Substitutions in a minibinder against 2-oxo-4-hydroxy-4-carboxy-5-ureidoimidazoline decarboxylase

The target is 2-oxo-4-hydroxy-4-carboxy-5-ureidoimidazoline decarboxylase from Streptomycetaceae.

Target sequence: MSDPPSVPRGLIPPPSPRVPRSSPLSSDTPSPGLSQLNVLPSVAAENAFRACCGSHRWARRMAAHRPYPTLEALLAAADEAAYDLTSGDLAEALAGEATTPLPDRGSLTVHTALRAAHAAYEAKFGHAFVLALDEGEDGEAGDPGRALDQTLASLRQRLGHDEDEEAVTTAEQLRRTARLRLIRLARSPDRAGSITPGLPRGTEPTSRRYDGRGRWTVPGRA

Starting binder sequence: SRYIVIPGLKGKSKAQKLVEVAIAVKEYGDYENFTAEEDKDGNLDVELENDPDDPKYIRLENAPAQ

Structure prediction before any mutation:
Amino acid sequence: MSDPPSVPRGLIPPPSPRVPRSSPLSSDTPSPGLSQLNVLPSVAAENAFRACCGSHRWARRMAAHRPYPTLEALLAAADEAAYDLTSGDLAEALAGEATTPLPDRGSLTVHTALRAAHAAYEAKFGHAFVLALDEGEDGEAGDPGRALDQTLASLRQRLGHDEDEEAVTTAEQLRRTARLRLIRLARSPDRAGSITPGLPRGTEPTSRRYDGRGRWTVPGRA
Amino acid sequence: SRYIVIPGLKGKSKAQKLVEVAIAVKEYGDYENFTAEEDKDGNLDVELENDPDDPKYIRLENAPAQ
């Protein structure tokens, strides 16, 4: 049995510069979306949780451990449930994910390279490229530019991984993506009862602008 | 001529090199077009959209990162 890095490896990426370390805003009062999650019928709650992570076992465990008195308790339970997933559960979750869309920033040439890198990642590892993108609270300071930087840094690191290293990273990105979706769900009470299960599968990238023989071409050049 | 030299291509696949080009191009600005040619030693010469008065090039070297 290999000794893969534990999930504390998920705290290894630099902390998001957006994270206030501690905030009085995380008081004991549940947000409106969290209150709704706590009172939904079991099937509706499971559906809401499956929209955050496509593992049925994860979603059922989250629904079964309601009520959650705080967002912090909800997120802690999400982490615990994620850490207990088997490789089969993670594959189920991955099957529900699309490769994270390219940010709405960057030149055509950068996007062409990113599409080729996504395709190479998917060919190397056999699954979608999942990246939990940090969201600016109010679109703060180049949210699309931050997403582009994060995507490039992630691809730089992850294309160099072997299978075991990348499996750990992918599991961490799924966990972080579920947390982000839970935060949105907890803050949006009208959406908790109307969440559509299942995420759209990503469309195949069409960016094959390099010729594969040591020469890259871009539109407008031979 | 004005250019930036970036080491660290040694041992990288084509996709990894494309990511390095994308990072370098983004650092230099939002150019619409570029060409990249690999020389016999595995270095990449990237020519950015021309400005006849200020041509710009990036060289990514097939050498270890520091």
């Amino acid at each position: 049995m290999s000794d893969p890095p534990s999930v504390p490896r998920g705290l290894i990426p630099p902390p998001s510069p957006r994270v206030p370390r501690s905030s009085p805003l995380s008081s004991d009062t549940p947000s409106p979306g969290l209150s709704q999650l706590n009172v939904l019928p079991s099937v509706a709650a499971e559906n809401a949780f499956r929209a955050c992570c496509g593992s049925h076992r994860w979603a059922r465990r989250m629904a079964a451990h309601r009520p959650y008195p705080t967002l912090e308790a909800l997120l802690a339970a999400a982490d615990e449930a994620a850490y207990d997933l088997t490789s089969g559960d993670l594959a189920e979750a991955l099957a529900g994910e699309a490769t994270t869309p390219l940010p709405d920033r960057g030149s055509l040439t950068v996007h062409t390279a990113l599409r080729a890198a996504h395709a190479a990642y998917e060919a190397k590892f056999g699954h979608a490229f999942v990246l939990a993108l940090d969201e600016g609270e109010d679109g703060e300071a180049g949210d699309p530019g931050r997403a582009l930087d994060q995507t490039l840094a992630s691809l730089r690191q992850r294309l160099g991984h072997d299978e075991d290293e990348e499996a750990v990273t992918t599991a961490e990105q799924l966990r972080r993506t579920a947390r982000l979706r839970l935060i949105r769900l907890a803050r949006s009470p009208d959406r908790a009862g109307s969440i559509t299960p299942g995420l759209p599968r990503g469309t195949e990238p069409t960016s094959r602008r390099y010729d594969g023989r040591g020469r890259w071409t871009v539109p407008g050049r031979a | 001529s004005r250019y930036i030299v970036i080491p660290g291509l040694k041992g990288k696949s084509k996709a990894q090199k494309l990511v390095e080009v994308a990072i370098a191009v983004k650092e230099y600005g939002d150019y619409e077009n570029f060409t990249a040619e690999e020389d016999k030693d595995g270095n990449l010469d990237v020519e950015l959209e021309n400005d006849p008065d200020d041509p710009k090039y990036i060289r990514l070297e097939n050498a270890p990162a520091q």

All structures and binding outcomes here are computed predictions, and none has been measured.

The E32->R/F34->A mutant, built from the starting binder, is predicted to bind about as well as its parent. Both changes lie in the binder's second strand. R32 gives up a faint contact with target T109. A34 loses the ring's contact with target V218 but still meets T109, adding a backbone hydrogen bond as the pose shifts, which may offset the loss. The starting binder remains the working design.

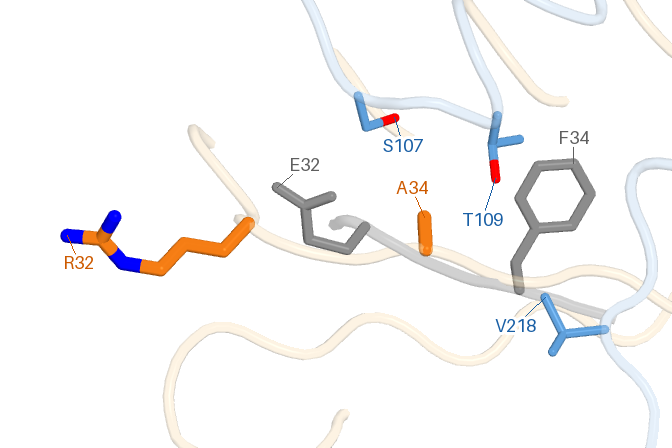
F34->A and E32->R near target S107, T109 and V218, with old side chains gray, new ones orange and target residues blue. Only one of the repeated predictions is pictured each time, with dashes for its possible hydrogen bonds; the discussion ignores those that don't recur across predictions.

Modeling suggests that with V19->Y/F34->M the binder loses much of its affinity. V19, in the binder's first helix, originally rests against target L155 and R156, and binder F34 against T109 and V218. The mutant cannot be placed reliably. Since position 34 tolerates alanine, crowding by tyrosine at 19 is the likelier cause.

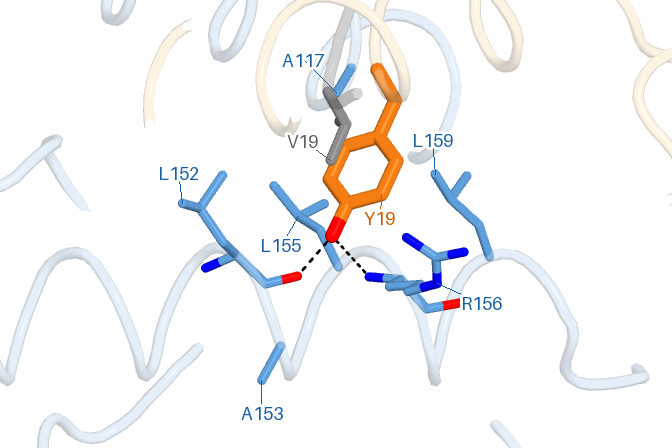
V19->Y among target L152, L155, R156 and L159.

With K14->R/K26->N, predicted binding comes out about equal to that of the working design, which is kept. In the binder helix, R14 loses glancing contacts around target W216. N26 replaces the salt bridge to target D149 with a hydrogen bond and lies against L148 and L152, so a positive charge here appears dispensable.

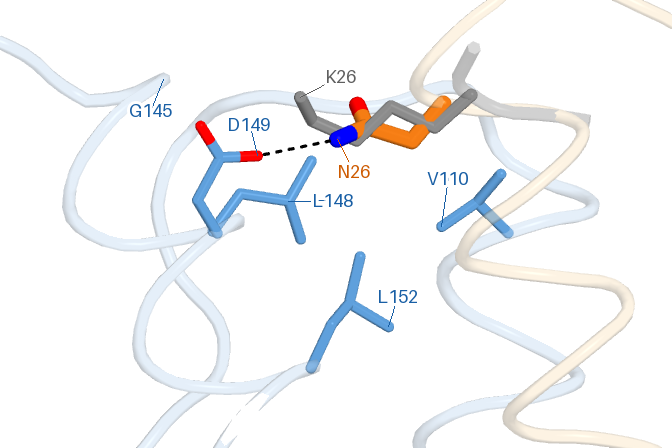
K26->N beside target L148, D149 and L152.

Relative to the working design, V19->Y/N33->H greatly weakens the modeled association. Binder N33, in the second strand, only brushes target T109, V218 and P219, and the mutant has no dependable bound structure. A second loss involving Y19 supports the inference that a large ring fits poorly against the target helix.

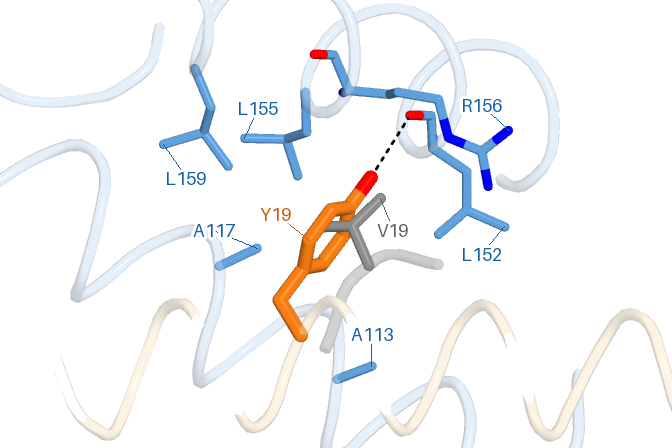
V19->Y with target A113, A117, L155 and R156.

The computed verdict on V19->F/L44->V is greatly reduced binding. L44, in the binder's third strand, originally contacts target W216, but the new contacts are too uncertain to read. Phenylalanine lacks tyrosine's hydroxyl, which suggests that the difficulty at 19 is bulk, although the change is not tested alone.

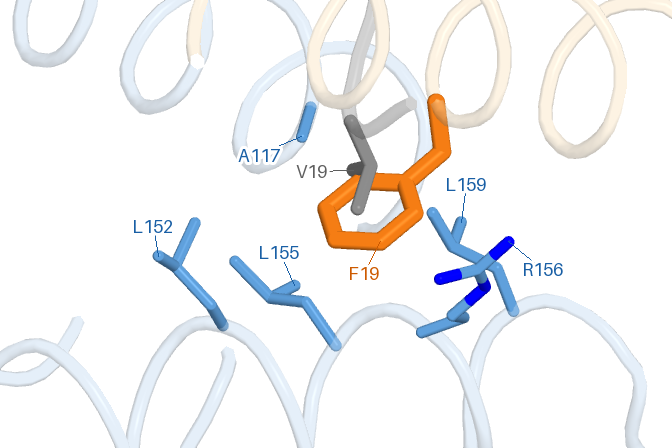
V19->F near target L152, L155, R156 and L159.

Predicted binding strength for E37->D/L44->T seems level with the working design, and neither change is kept. Binder position 37, in the second strand, has no lasting contact either way. T44 lets go of target W216 while binder L18 gains target A113, so leucine at 44 does not appear essential.

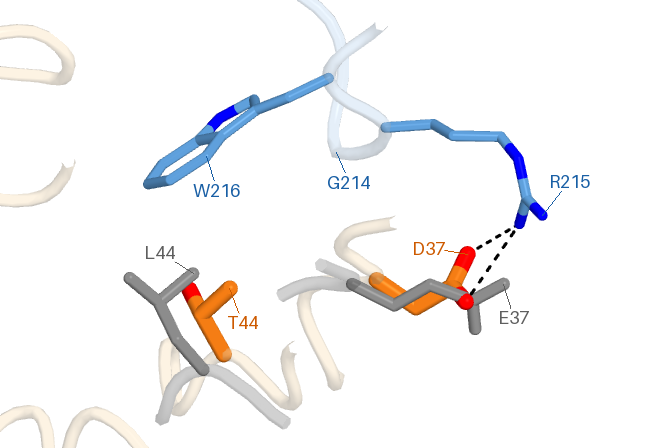
E37->D and L44->T beside target G214, R215 and W216.

The K26->Y/E37->T mutant is predicted to be neither appreciably stronger nor weaker, leaving the working design unchanged. Binder Y26 trades the salt bridge with target D149 for packing against R105, L148 and L152, while T37 stays out of contact. Binder D30 also gains a hydrogen bond to the backbone of target S107. These gains plausibly balance the lost ion pair.

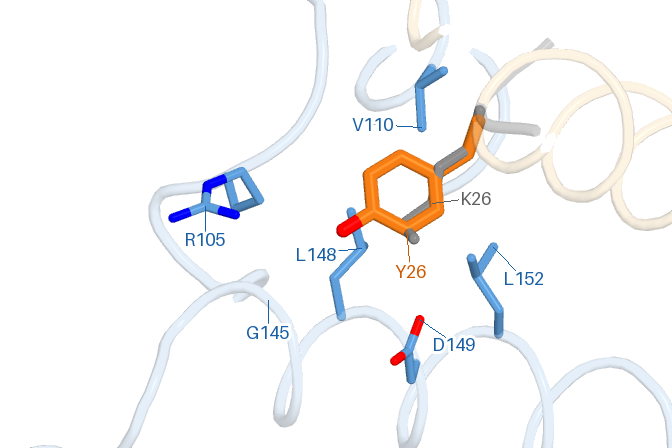
K26->Y among target R105, L148, D149 and L152.

Modeling suggests that with F34->Y/L44->V the binder gains substantial affinity, and this mutant becomes the working design. Binder Y34 keeps target T109 but loses V218. As the pose shifts, binder positions 17, 18 and 44 all stop packing against target W216. These losses do not explain the gain, and neither change can be credited alone.

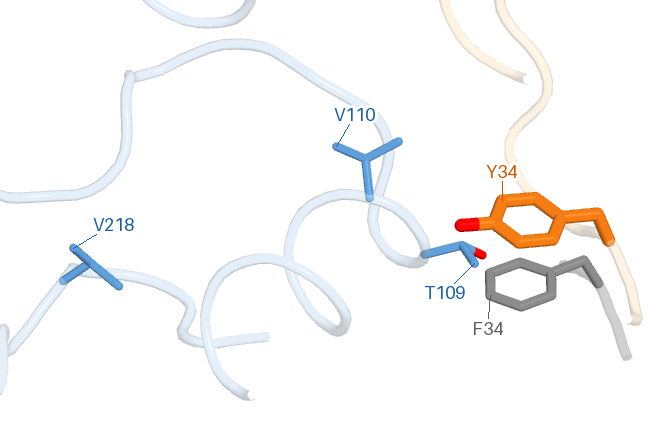
F34->Y next to target T109, V110 and V218.

With Y31->M/Y34->V, predicted binding comes out weaker than for the new working design. Binder loop position 31 grazes target S107 before and after, and position 34 still meets target T109, although the pose moves. Removing both aromatic rings may leave less surface buried, but the contacts show no clear cause.

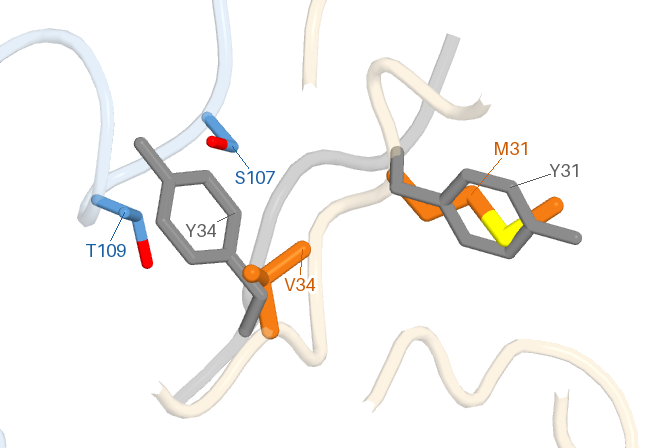
Y34->V and Y31->M near target S107 and T109, with the old binder superimposed on the new pose.

Relative to the working design, A15->G/N33->Y sharply weakens the predicted association. Binder A15 lightly touches target A120 and L159, as binder N33 does T109, and no trustworthy complex emerges for the mutant. Glycine may destabilize the binder helix, or tyrosine may crowd the edge of the interface.

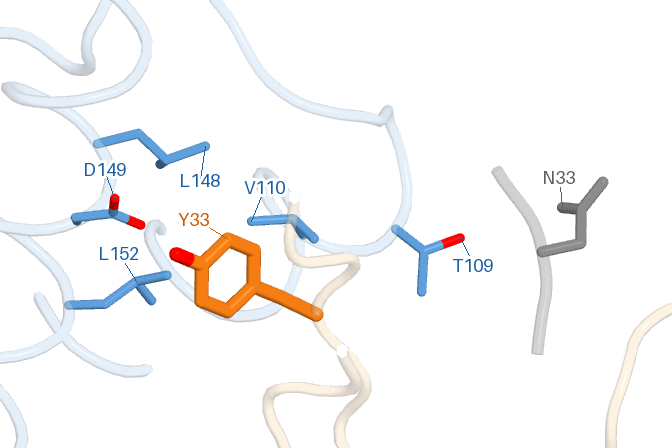
N33->Y superimposed on the earlier pose, with target T109, V110, L148 and L152.

The computed verdict on L18->W/A22->W is severely reduced binding. In the binder helix, L18 sits loosely by target A113 and A116, and A22 by V110, A113 and L152. The mutant's placement is uncertain, probably because the space against the target helices cannot hold two indole rings.

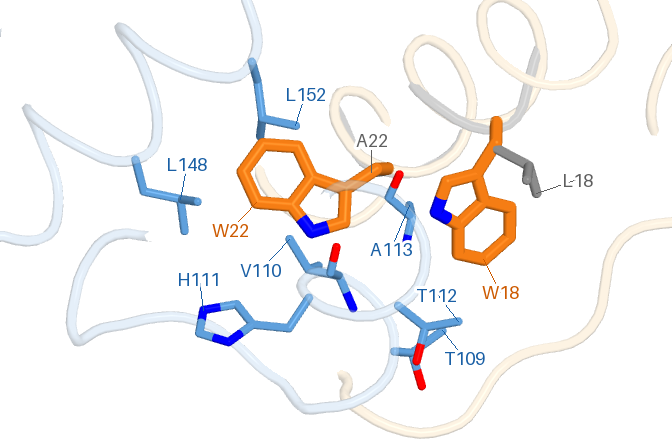
A22->W and L18->W superimposed on the earlier pose, near target V110, A113 and L152.

Predicted binding strength for I23->K/K26->L seems far lower than for the working design. Binder I23 normally lies against target L152 and R156, while binder K26 pairs with target D149. The mutant yields no reliable arrangement. Position 26 accepts other residues in the starting background, so suspicion falls on K23, which replaces a hydrophobic group with a positive charge near an arginine.

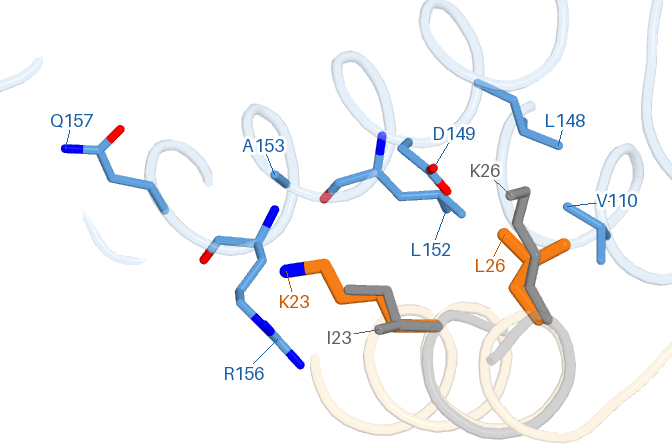
K26->L and I23->K superimposed on the earlier pose, near target D149, L152 and R156.

The A15->D/A22->L mutant is modeled as roughly equal in affinity to the working design and is not carried forward. In a shifted pose, binder D15 meets target A120, and L22 nestles among target V110, A113, L114 and L152. Position 22 thus has room for leucine. Any benefit may be canceled by placing charged aspartate against a nonpolar surface.

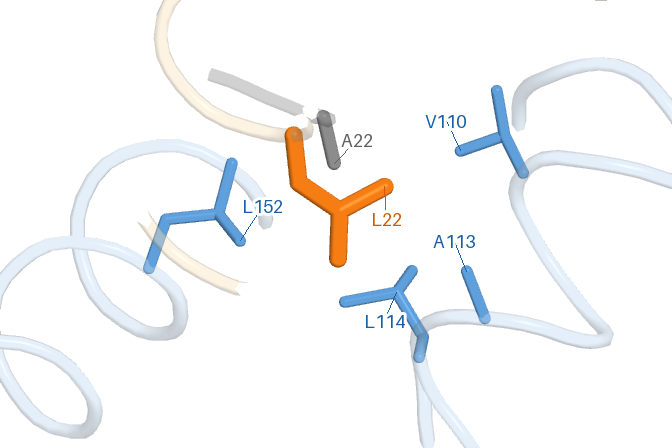
A22->L among target V110, A113, L114 and L152.

Modeling suggests that with L18->V/A63->T the binder gains affinity, and both changes enter the working design. Where binder L18 only skims target A113 and A116, V18 sits against A116, A117, A120 and W216. The pose shifts, and binder V25 reaches target A113. The shorter side chain probably lets the helix settle onto this alanine-rich surface. Binder loop position 63 makes no persistent contact, though a contribution from it is not excluded.

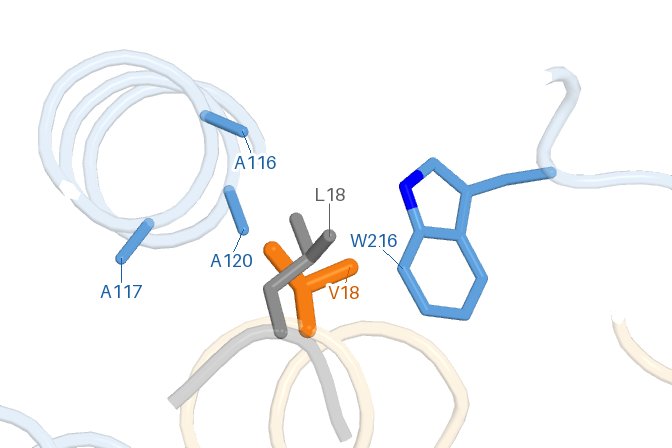
L18->V beside target A116, A117, A120 and W216, with the old binder superimposed on the new pose.

With V21->M/E49->L, predicted binding comes out much weaker than for the working design. Binder M21 still contacts target W216, but the pose moves, separating binder V18 from target A120 and binder A22 from target A113. The longer methionine may lever the helix away. Position 49, in the binder's third strand, has no stable target contact in either form.

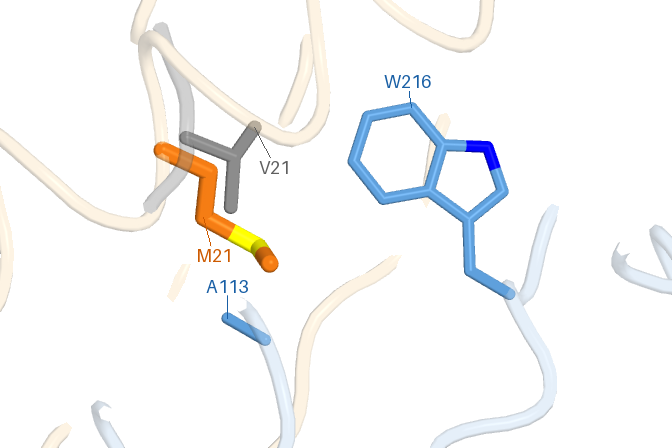
V21->M near target A113 and W216.

Relative to the working design, E20->D/E37->D greatly weakens the computed association. Binder D20 keeps the salt bridge to target R156, but the pose shifts. Despite some new contacts elsewhere, binder V25 loses target V110 and A113, and binder K26 also loses V110. D37 makes no lasting contact and is tolerated in an earlier mutant, so the shorter acid at 20 may be pulling the helix out of position.

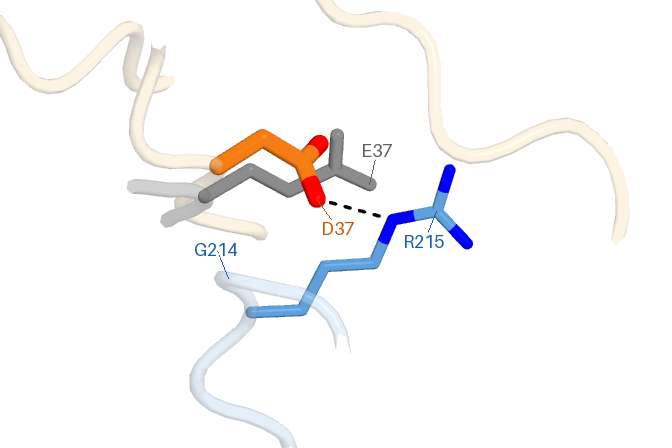
E37->D beside target G214 and R215.

The best design overall carries L18->V/F34->Y/L44->V/A63->T and is predicted to bind far better than the starting binder.

Final binder sequence: SRYIVIPGLKGKSKAQKVVEVAIAVKEYGDYENYTAEEDKDGNVDVELENDPDDPKYIRLENTPAQ

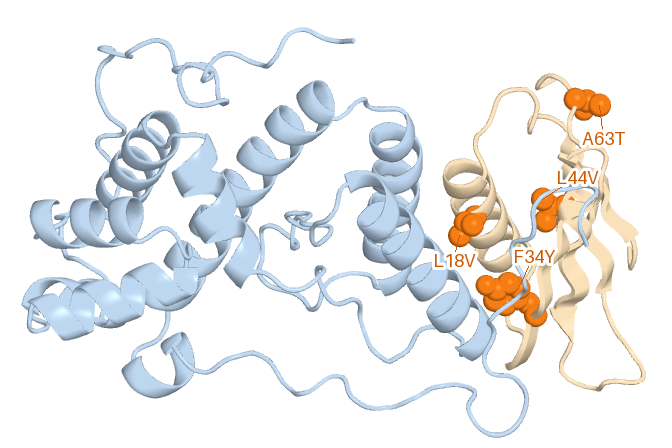
The final complex, with the target pale blue, the binder pale orange and side chains that differ from the start as orange spheres.

The predictions favor a binder helix that lays compact hydrophobic side chains against the target helices. Binder V18 faces target A116, A117 and A120, binder A22 and V25 face A113, and binder V19 and I23 cover the surface formed by L152, L155, R156 and L159. Glutamate appears preferred at 20 for pairing with target R156, whereas position 26, near target D149, accepts lysine, asparagine or tyrosine. Outside the helix, the favored pairing is binder Y34 against target T109, T112 and A113, together with V44, which joins binder V18, V21 and A36 around target W216. With the caution that every change is made in a pair, the predictions argue against aromatic rings at 19, tryptophans at 18 and 22, methionine at 21, lysine at 23 and aspartate at 20.